The target was a DUF4292 domain-containing protein.

Target sequence: MSTTAIVTGCGADSGERSGLMVGLLLLGLASSGIAGDQARTLPRAFQKAQLGMALGELMRLKPDLAKSRRLNLATESLSTTPTDPYLQRIVYRLHTGTLYEIEIRYRPDRLLYGVSGLLSRLKGSYGQPTVDRVEELDLDSGDLHRRRTVWQDAQTRITLLEREYFHDGNKALELTLTLTDLELVRLRDLAQDEQVQRKMQEIPIPLSDMELSPGRGARAGVDG

Starting minibinder sequence: SDDWEEIVRIYKALKAQIDAIIANLRKNGFGLSDAEIDRIQKAMQDALFFTQADLMKEADERQR

All structures and effects on binding described here were computed, and none was checked by experiment.

The first trial made the swap F49Y in the binder's second helix, where the phenylalanine lay against target residues L139, G142, D143, L144, F166 and H167. The calculation strongly disfavored it, and the starting design remained the incumbent, the best design so far. The variant could not be placed reliably on the target. Tyrosine adds only a hydroxyl, which may have been hard to accommodate in this version of the interface, although no dependable structure showed how.

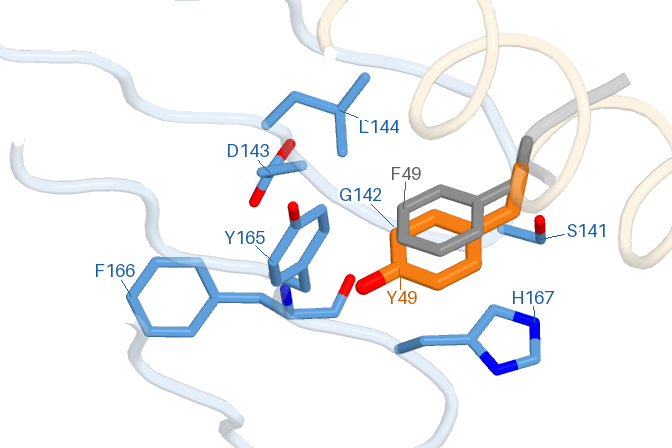
F49Y is overlaid on the earlier design's pose near target D143, L144, F166 and H167, with the old side chain gray, the new one orange and the target's residues blue. Dashes in these pictures mark polar contacts in a single prediction; a bond that most other predictions lack is treated as absent in the text.

The second trial introduced F30G in the loop between the binder's helices, where the phenylalanine had no lasting contact with the target. This swap was predicted to strengthen binding, and the variant became the incumbent. G30 likewise stayed clear of the target, but the contacts around target R146 shifted: it gained a salt bridge with binder D3, while losing its packing against binder D60 and its hydrogen bond with binder Q63. Glycine allows backbone conformations that other residues disfavor, so the loop may have let the helices settle differently. Every later trial carried G30.

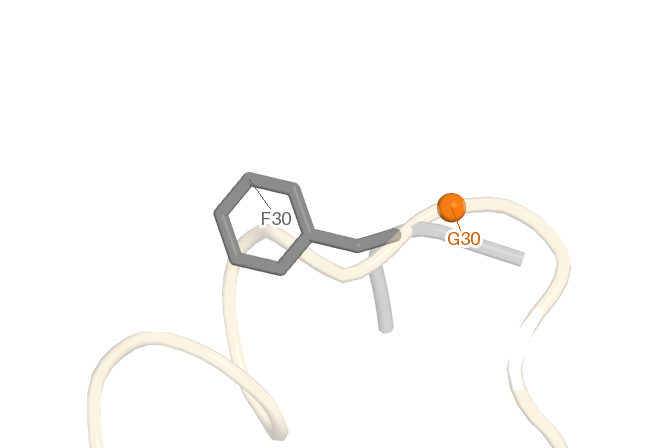
F30G is shown with no target residue near enough to be drawn.

The third trial combined Q45H and D46V in the second helix. Binder Q45 had rested against target D140 and formed a backbone hydrogen bond with S141, while binder D46 had hydrogen-bonded to target S141 and H167, close to the like charge of D168. The pair was expected to reduce affinity sharply and was dropped. No trustworthy bound structure emerged. Valine cannot make the side-chain hydrogen bonds of aspartate, a loss that may have outweighed any relief of repulsion, but the histidine could also have been responsible.

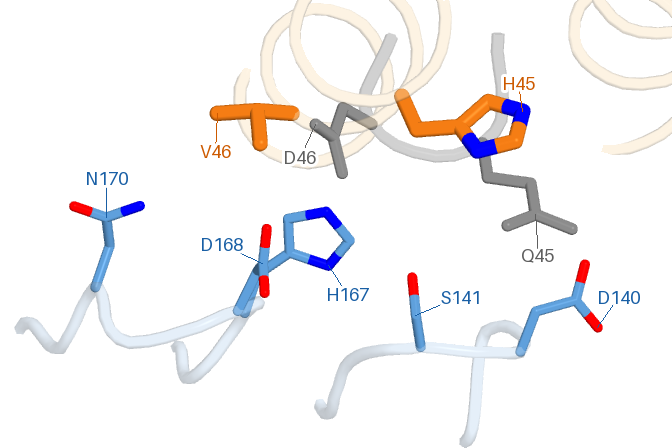
Q45H and D46V are shown with target D140, S141, H167 and D168.

In the fourth trial, K57E and R64H altered the binder's C-terminal end. K57 had lain against target R163 and Y165 and formed a salt bridge with E174; R64 had formed salt bridges with target E101 and E103, near the positive R93. Binding was predicted to weaken greatly, and the incumbent stood. The model found no dependable arrangement for the complex. Reversing one positive charge and largely removing another plausibly cost the attraction to these target glutamates, though the share of each swap was unknown.

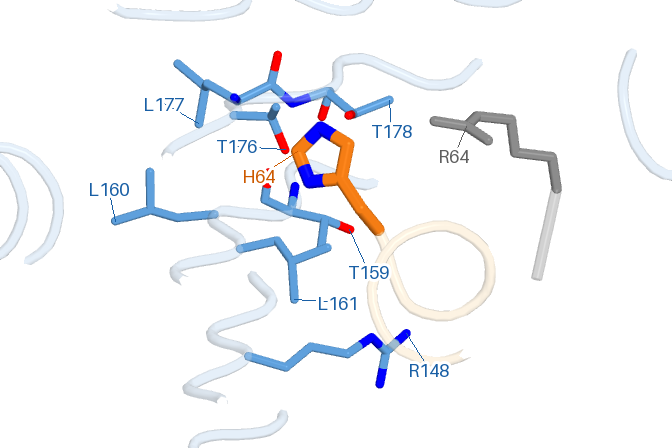
R64H is superimposed on the earlier design's pose beside target R148, T159, L161 and T176.

The fifth trial paired Q45E with R62D. Binder Q45 had contacted target D140 and S141, whereas binder R62 had no consistent partner on the target. Together the swaps were predicted to be highly damaging, and neither was kept. The binder's position became uncertain. A glutamate beside target D140 could have been repelled, and both swaps made the binder more negative against a site rich in acidic residues, but neither was examined alone.

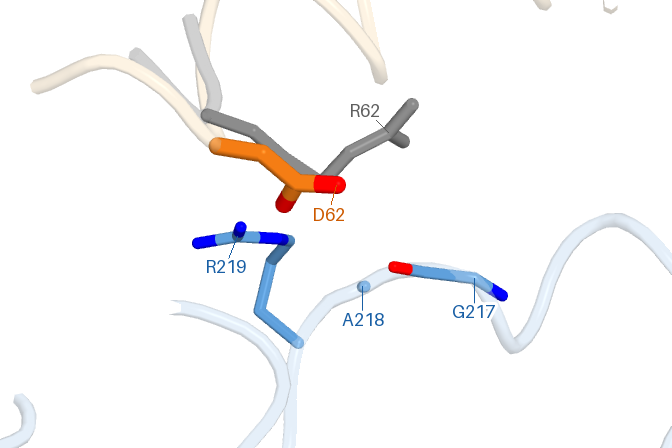
R62D appears on the earlier design's pose with target G217, A218 and R219.

The sixth trial tested E58L, at a second-helix position that made no persistent contact with the target. The swap was heavily disfavored by the calculation and was discarded. It yielded no credible docked structure, and the contacts did not explain why.

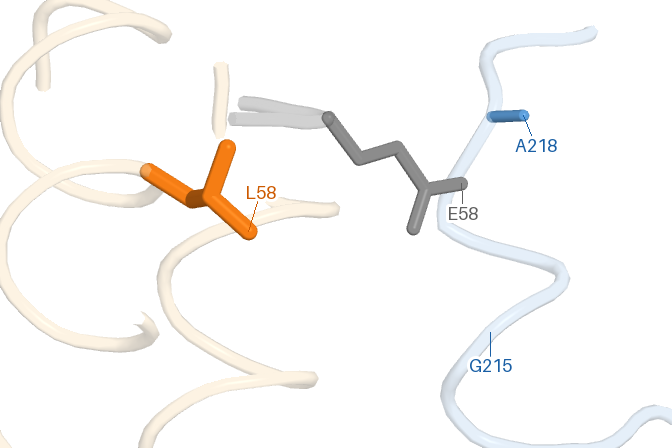
E58L is laid onto the earlier design's pose near target G215 and A218.

The seventh trial made K42Y, replacing a second-helix lysine that formed a salt bridge with target D168. A large reduction in affinity was expected, so the incumbent was retained. The variant had no well-defined binding mode. Tyrosine cannot supply a positive charge, and loss of the ion pair was the likely cause, particularly as the lysine may also have offset the repulsion between target D168 and binder D46.

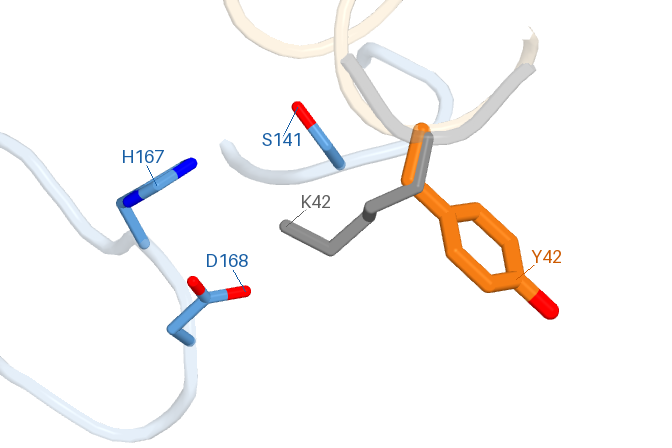
K42Y is overlaid on the earlier design's pose alongside target S141, H167 and D168.

The eighth trial joined K42G to E58H, changing the binder's partner for target D168 and a glutamate without a regular target contact. The combination was predicted to weaken binding severely and was set aside. Its placement on the target was unresolved. Glycine removes the charge at position 42 and tends to destabilize helices, either of which could have mattered, but position 58 had also proved sensitive on its own.

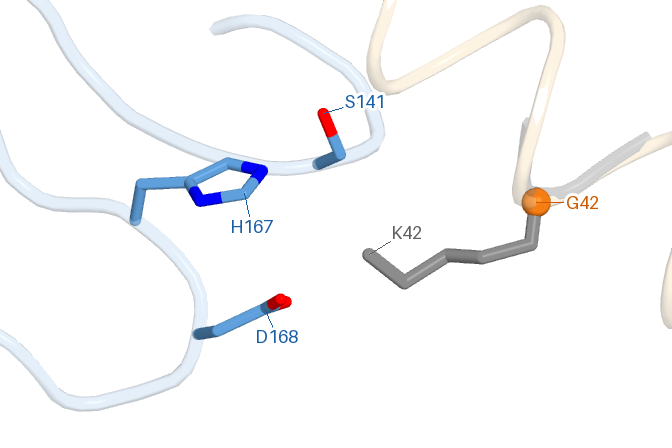
K42G is placed on the earlier design's pose with target S141, H167 and D168.

In the ninth trial, K42F accompanied F49Y. Binder K42 had paired with target D168, and binder F49 had sat among target L139, G142, D143, L144, F166 and H167. The calculation disfavored this variant by a wide margin, leaving the incumbent unchanged. No new contacts could be assigned with confidence. The result was consistent with a need for positive charge at position 42, although the tyrosine's contribution could not be separated.

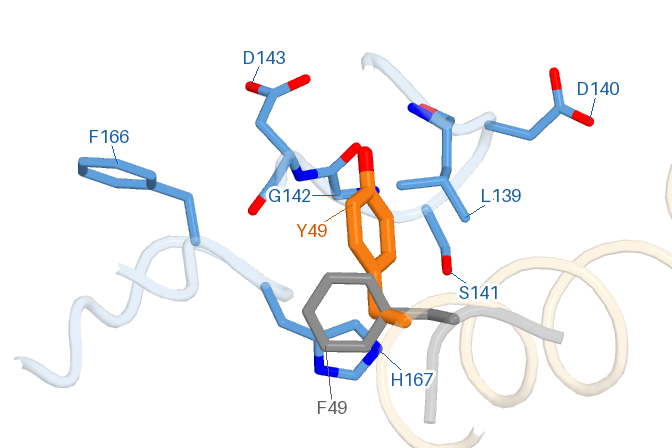
F49Y is superimposed on the earlier design's pose among target L139, G142, D143, F166 and H167.

The tenth trial made one swap in each helix, I7T and K57M. Binder I7 had only grazed target L137, while binder K57 had contacted target R163 and Y165 and paired with E174. Affinity was expected to fall steeply, and both swaps were rejected. The modeled complex was too uncertain to interpret. Methionine keeps a long side chain but lacks the charge to pair with target E174, and threonine may have destabilized the first helix; either could have accounted for the decline.

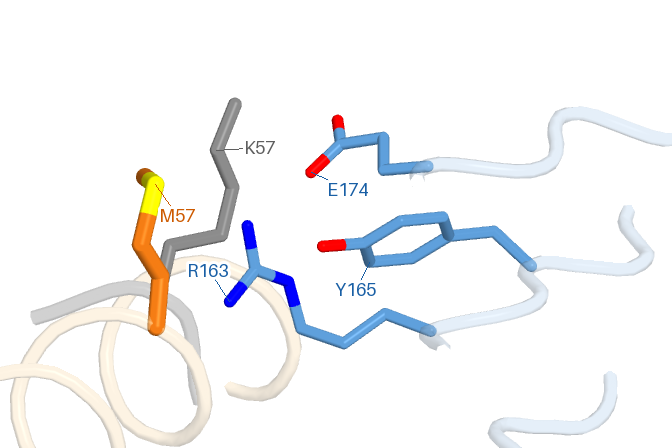
K57M is shown beside target R163, Y165 and E174.

The eleventh trial, F49W, enlarged the binder ring that lay against target L139, G142, D143, L144, F166 and H167. The swap was predicted to be very damaging and was not adopted. Tryptophan still touched target L139, G142, L144 and H167, but it met S141 and Y165 in place of D143 and F166, and the salt bridge from binder D3 to target R146 disappeared. The larger ring probably could not sit as phenylalanine had, and may have displaced the binder.

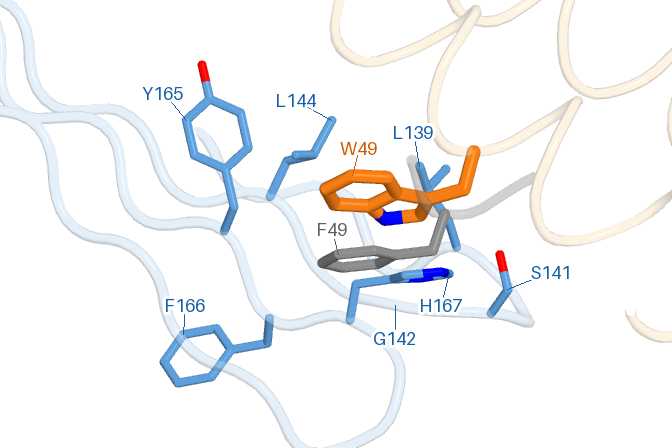
F49W is shown among target L139, S141, G142, L144, Y165, F166 and H167.

The twelfth trial introduced Y11W in the first helix, where the tyrosine leaned on target L137 and L139. Much weaker binding was predicted, and Y11 was kept. The variant lacked a reliable orientation on the target. Although tryptophan is chemically compatible with leucines, its bulk may have been too great for the space beside them.

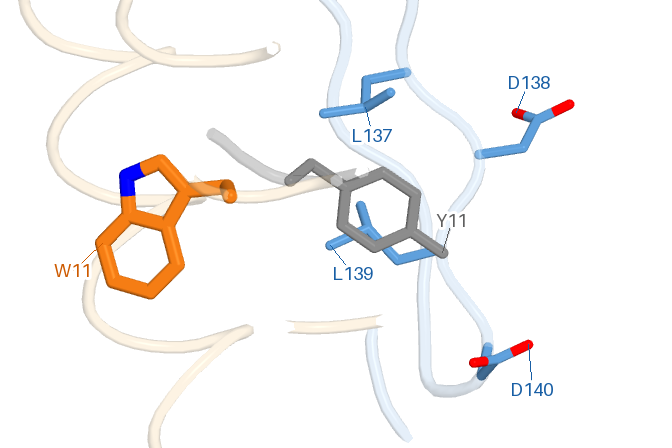
Y11W is laid onto the earlier design's pose next to target L137, D138, L139 and D140.

The thirteenth trial, F49L, put an aliphatic side chain in place of the ring contacting target L139, G142 through L144, F166 and H167. It was strongly disfavored by the calculation, and the incumbent held. No convincing complex was obtained. Leucine is hydrophobic but smaller and branched, which suggested that this site required the reach or flat shape of a ring as well.

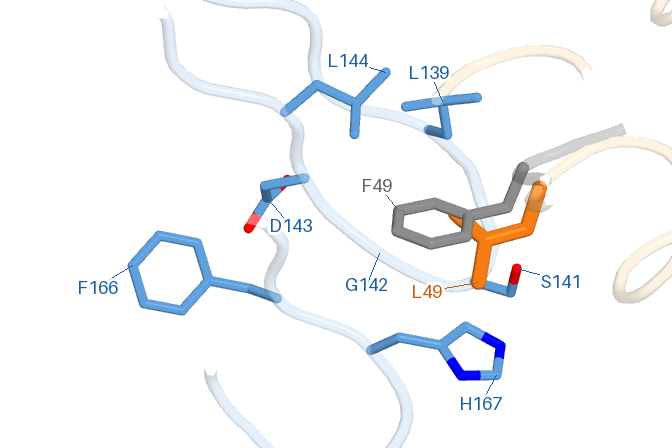
F49L appears on the earlier design's pose with target L139, G142, L144, F166 and H167.

The fourteenth trial combined F49Y with Q52M. Binder F49 had occupied the site lined by target L139, G142, D143, L144, F166 and H167, and binder Q52, a helical turn away, had rested on target L137 and L139. The pair was expected to enhance affinity, and this variant became the incumbent, with both swaps carried forward.

Y49 preserved the packing of phenylalanine and added hydrogen bonds to the backbone of target D143 and F166, while M52 lay against the same leucines as the glutamine had. Elsewhere, binder S1 gained contact with target R133 and a hydrogen bond to E135, and binder A53 reached target L144. Methionine plausibly suited the leucines better than a polar amide did, and may have helped seat the tyrosine where its hydroxyl found partners. F49Y had been disfavored both alone in the starting design and together with K42F, so its effect appeared to depend on context. Since Q52M was never tested alone, the gain could be assigned only to the pair.

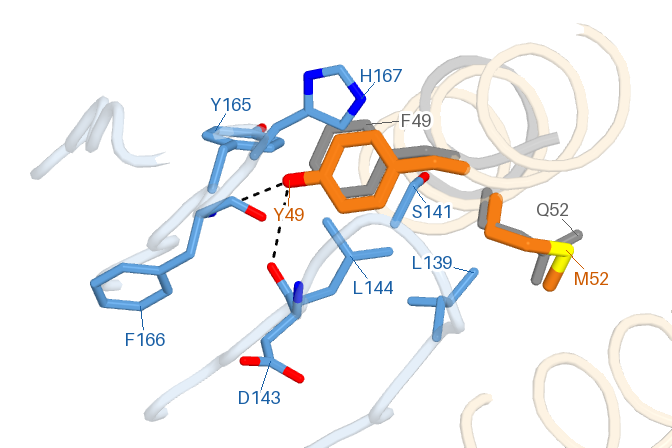
F49Y and Q52M are shown with target L139, D143, L144, F166 and H167.

The fifteenth trial made K27E in the first helix and A43S in the second, replacing binder residues that had no sustained contact with the target. The swaps were predicted to be tolerated, with essentially no change in binding, and the incumbent stayed. Neither new side chain engaged the target, which probably explained the lack of effect.

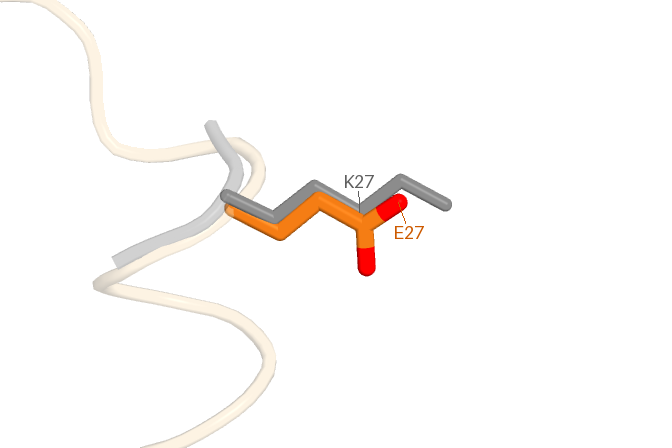
K27E is shown without target residues, none being close enough to draw.

In the sixteenth trial, D38E lengthened a second-helix side chain that had no stable partner on the target. Expected affinity remained about the same, and the swap was not taken up. The glutamate also stayed out of the interface, and with the charge conserved it presumably changed little that the target could sense.

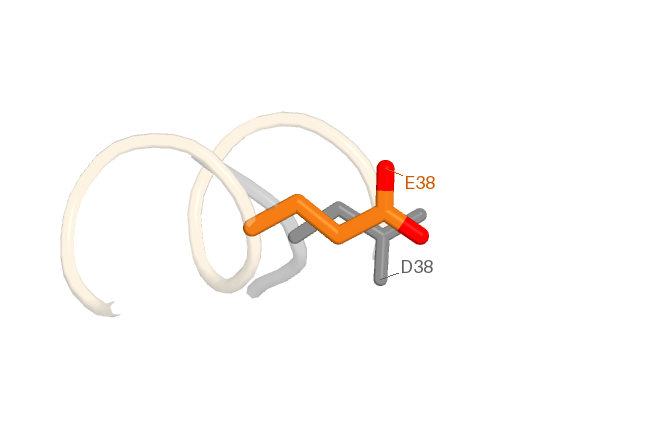
D38E is shown with no target residue in drawing range.

The seventeenth trial tested Y49M. The binder's tyrosine had lain against target L139, G142, D143, L144, F166 and H167 and hydrogen-bonded to the backbone of D143 and F166. The swap was predicted to weaken binding markedly, so Y49 remained. Methionine kept contact with target L139, G142, L144 and H167 but lost both the packing and the hydrogen bonds at D143 and F166. Binder S1 also lost its contact with target R133 and a hydrogen bond to E135. Binder D46 now lay against target H167, and binder D3 was no longer near the like charge of target E135, but these changes evidently did not compensate. A flexible side chain with neither ring nor hydroxyl seemed unable to engage the whole site.

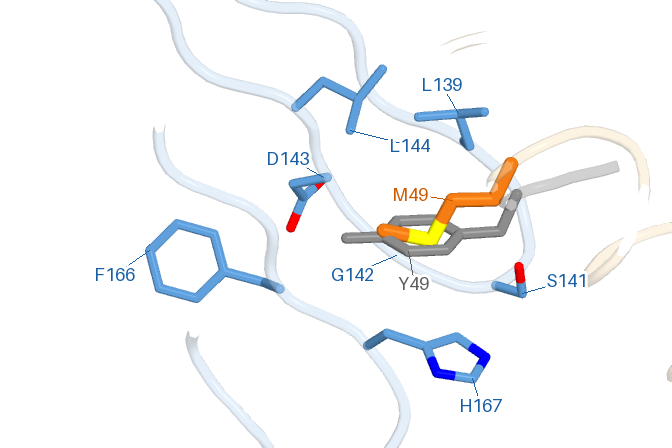
Y49M is shown among target L139, G142, D143, L144, F166 and H167.

The eighteenth trial made K27E alone, at the first-helix lysine that had no regular contact with the target. The calculation neither favored nor disfavored it appreciably, and the incumbent was kept. E27 acquired no target partner, suggesting, as in the fifteenth trial, that the charge at this position mattered little.

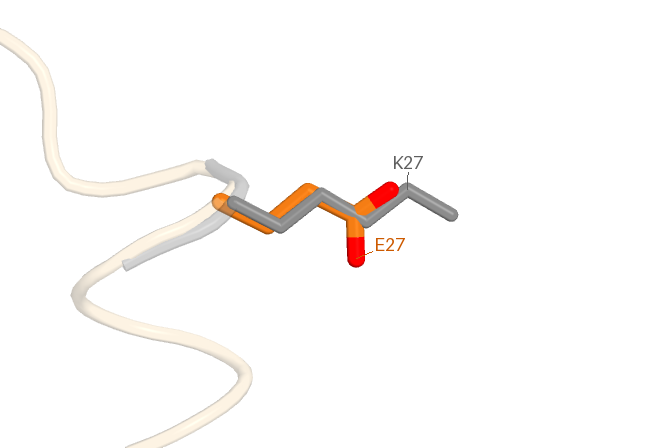
The K27E swap is shown, with no target residue close enough to appear.

The best design overall was that of the fourteenth trial, carrying F30G, F49Y and Q52M. It was predicted to bind far more strongly than the starting design, and its interface was modeled with confidence.

Final binder sequence: SDDWEEIVRIYKALKAQIDAIIANLRKNGGGLSDAEIDRIQKAMQDALYFTMADLMKEADERQR

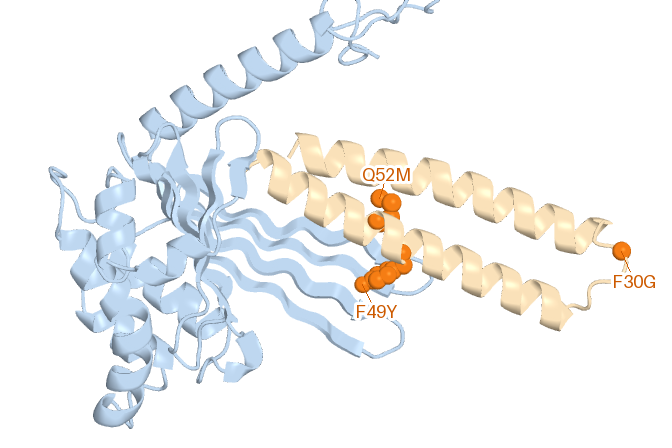
The whole final complex is shown with the target pale blue, the binder pale orange and the side chains that differ from the start as orange spheres.

Taken together, the predictions favored a binder that laid nonpolar side chains across the target's strands, especially L137, L139, L144 and Y165 through H167. Binder position 49 called for a six-membered aromatic ring, at best a tyrosine bonded to the target backbone and accompanied by methionine at position 52; tryptophan, leucine and methionine at 49 were all strongly disfavored. Binder Y11 covered the target's L137 and L139 and was preferred to tryptophan. Binder W4, F50, A53 and M56 completed the modeled packing, although they were never varied. Away from the interface, glycine was favored over phenylalanine at binder loop position 30.

Around this core, the predictions favored keeping complementary charges and hydrogen bonds. The clearest case was binder K42 opposite target D168, since every variant lacking that lysine fared much worse. Support for binder K57 opposite target E174, binder R64 near target E101, and binder Q45 and D46 beside target S141 came only from combined swaps. The salt bridges from binder K15 to target D140, and from binder D3 and D60 to target R146, went untested. The changes to avoid, according to the calculations, were enlarging the rings at binder positions 11 and 49, removing the ring at 49, and stripping positive charge from residues facing target acids. Swaps at binder positions 27, 38 and 43 were predicted to be tolerated, but E58L showed that a lack of target contacts did not guarantee such tolerance.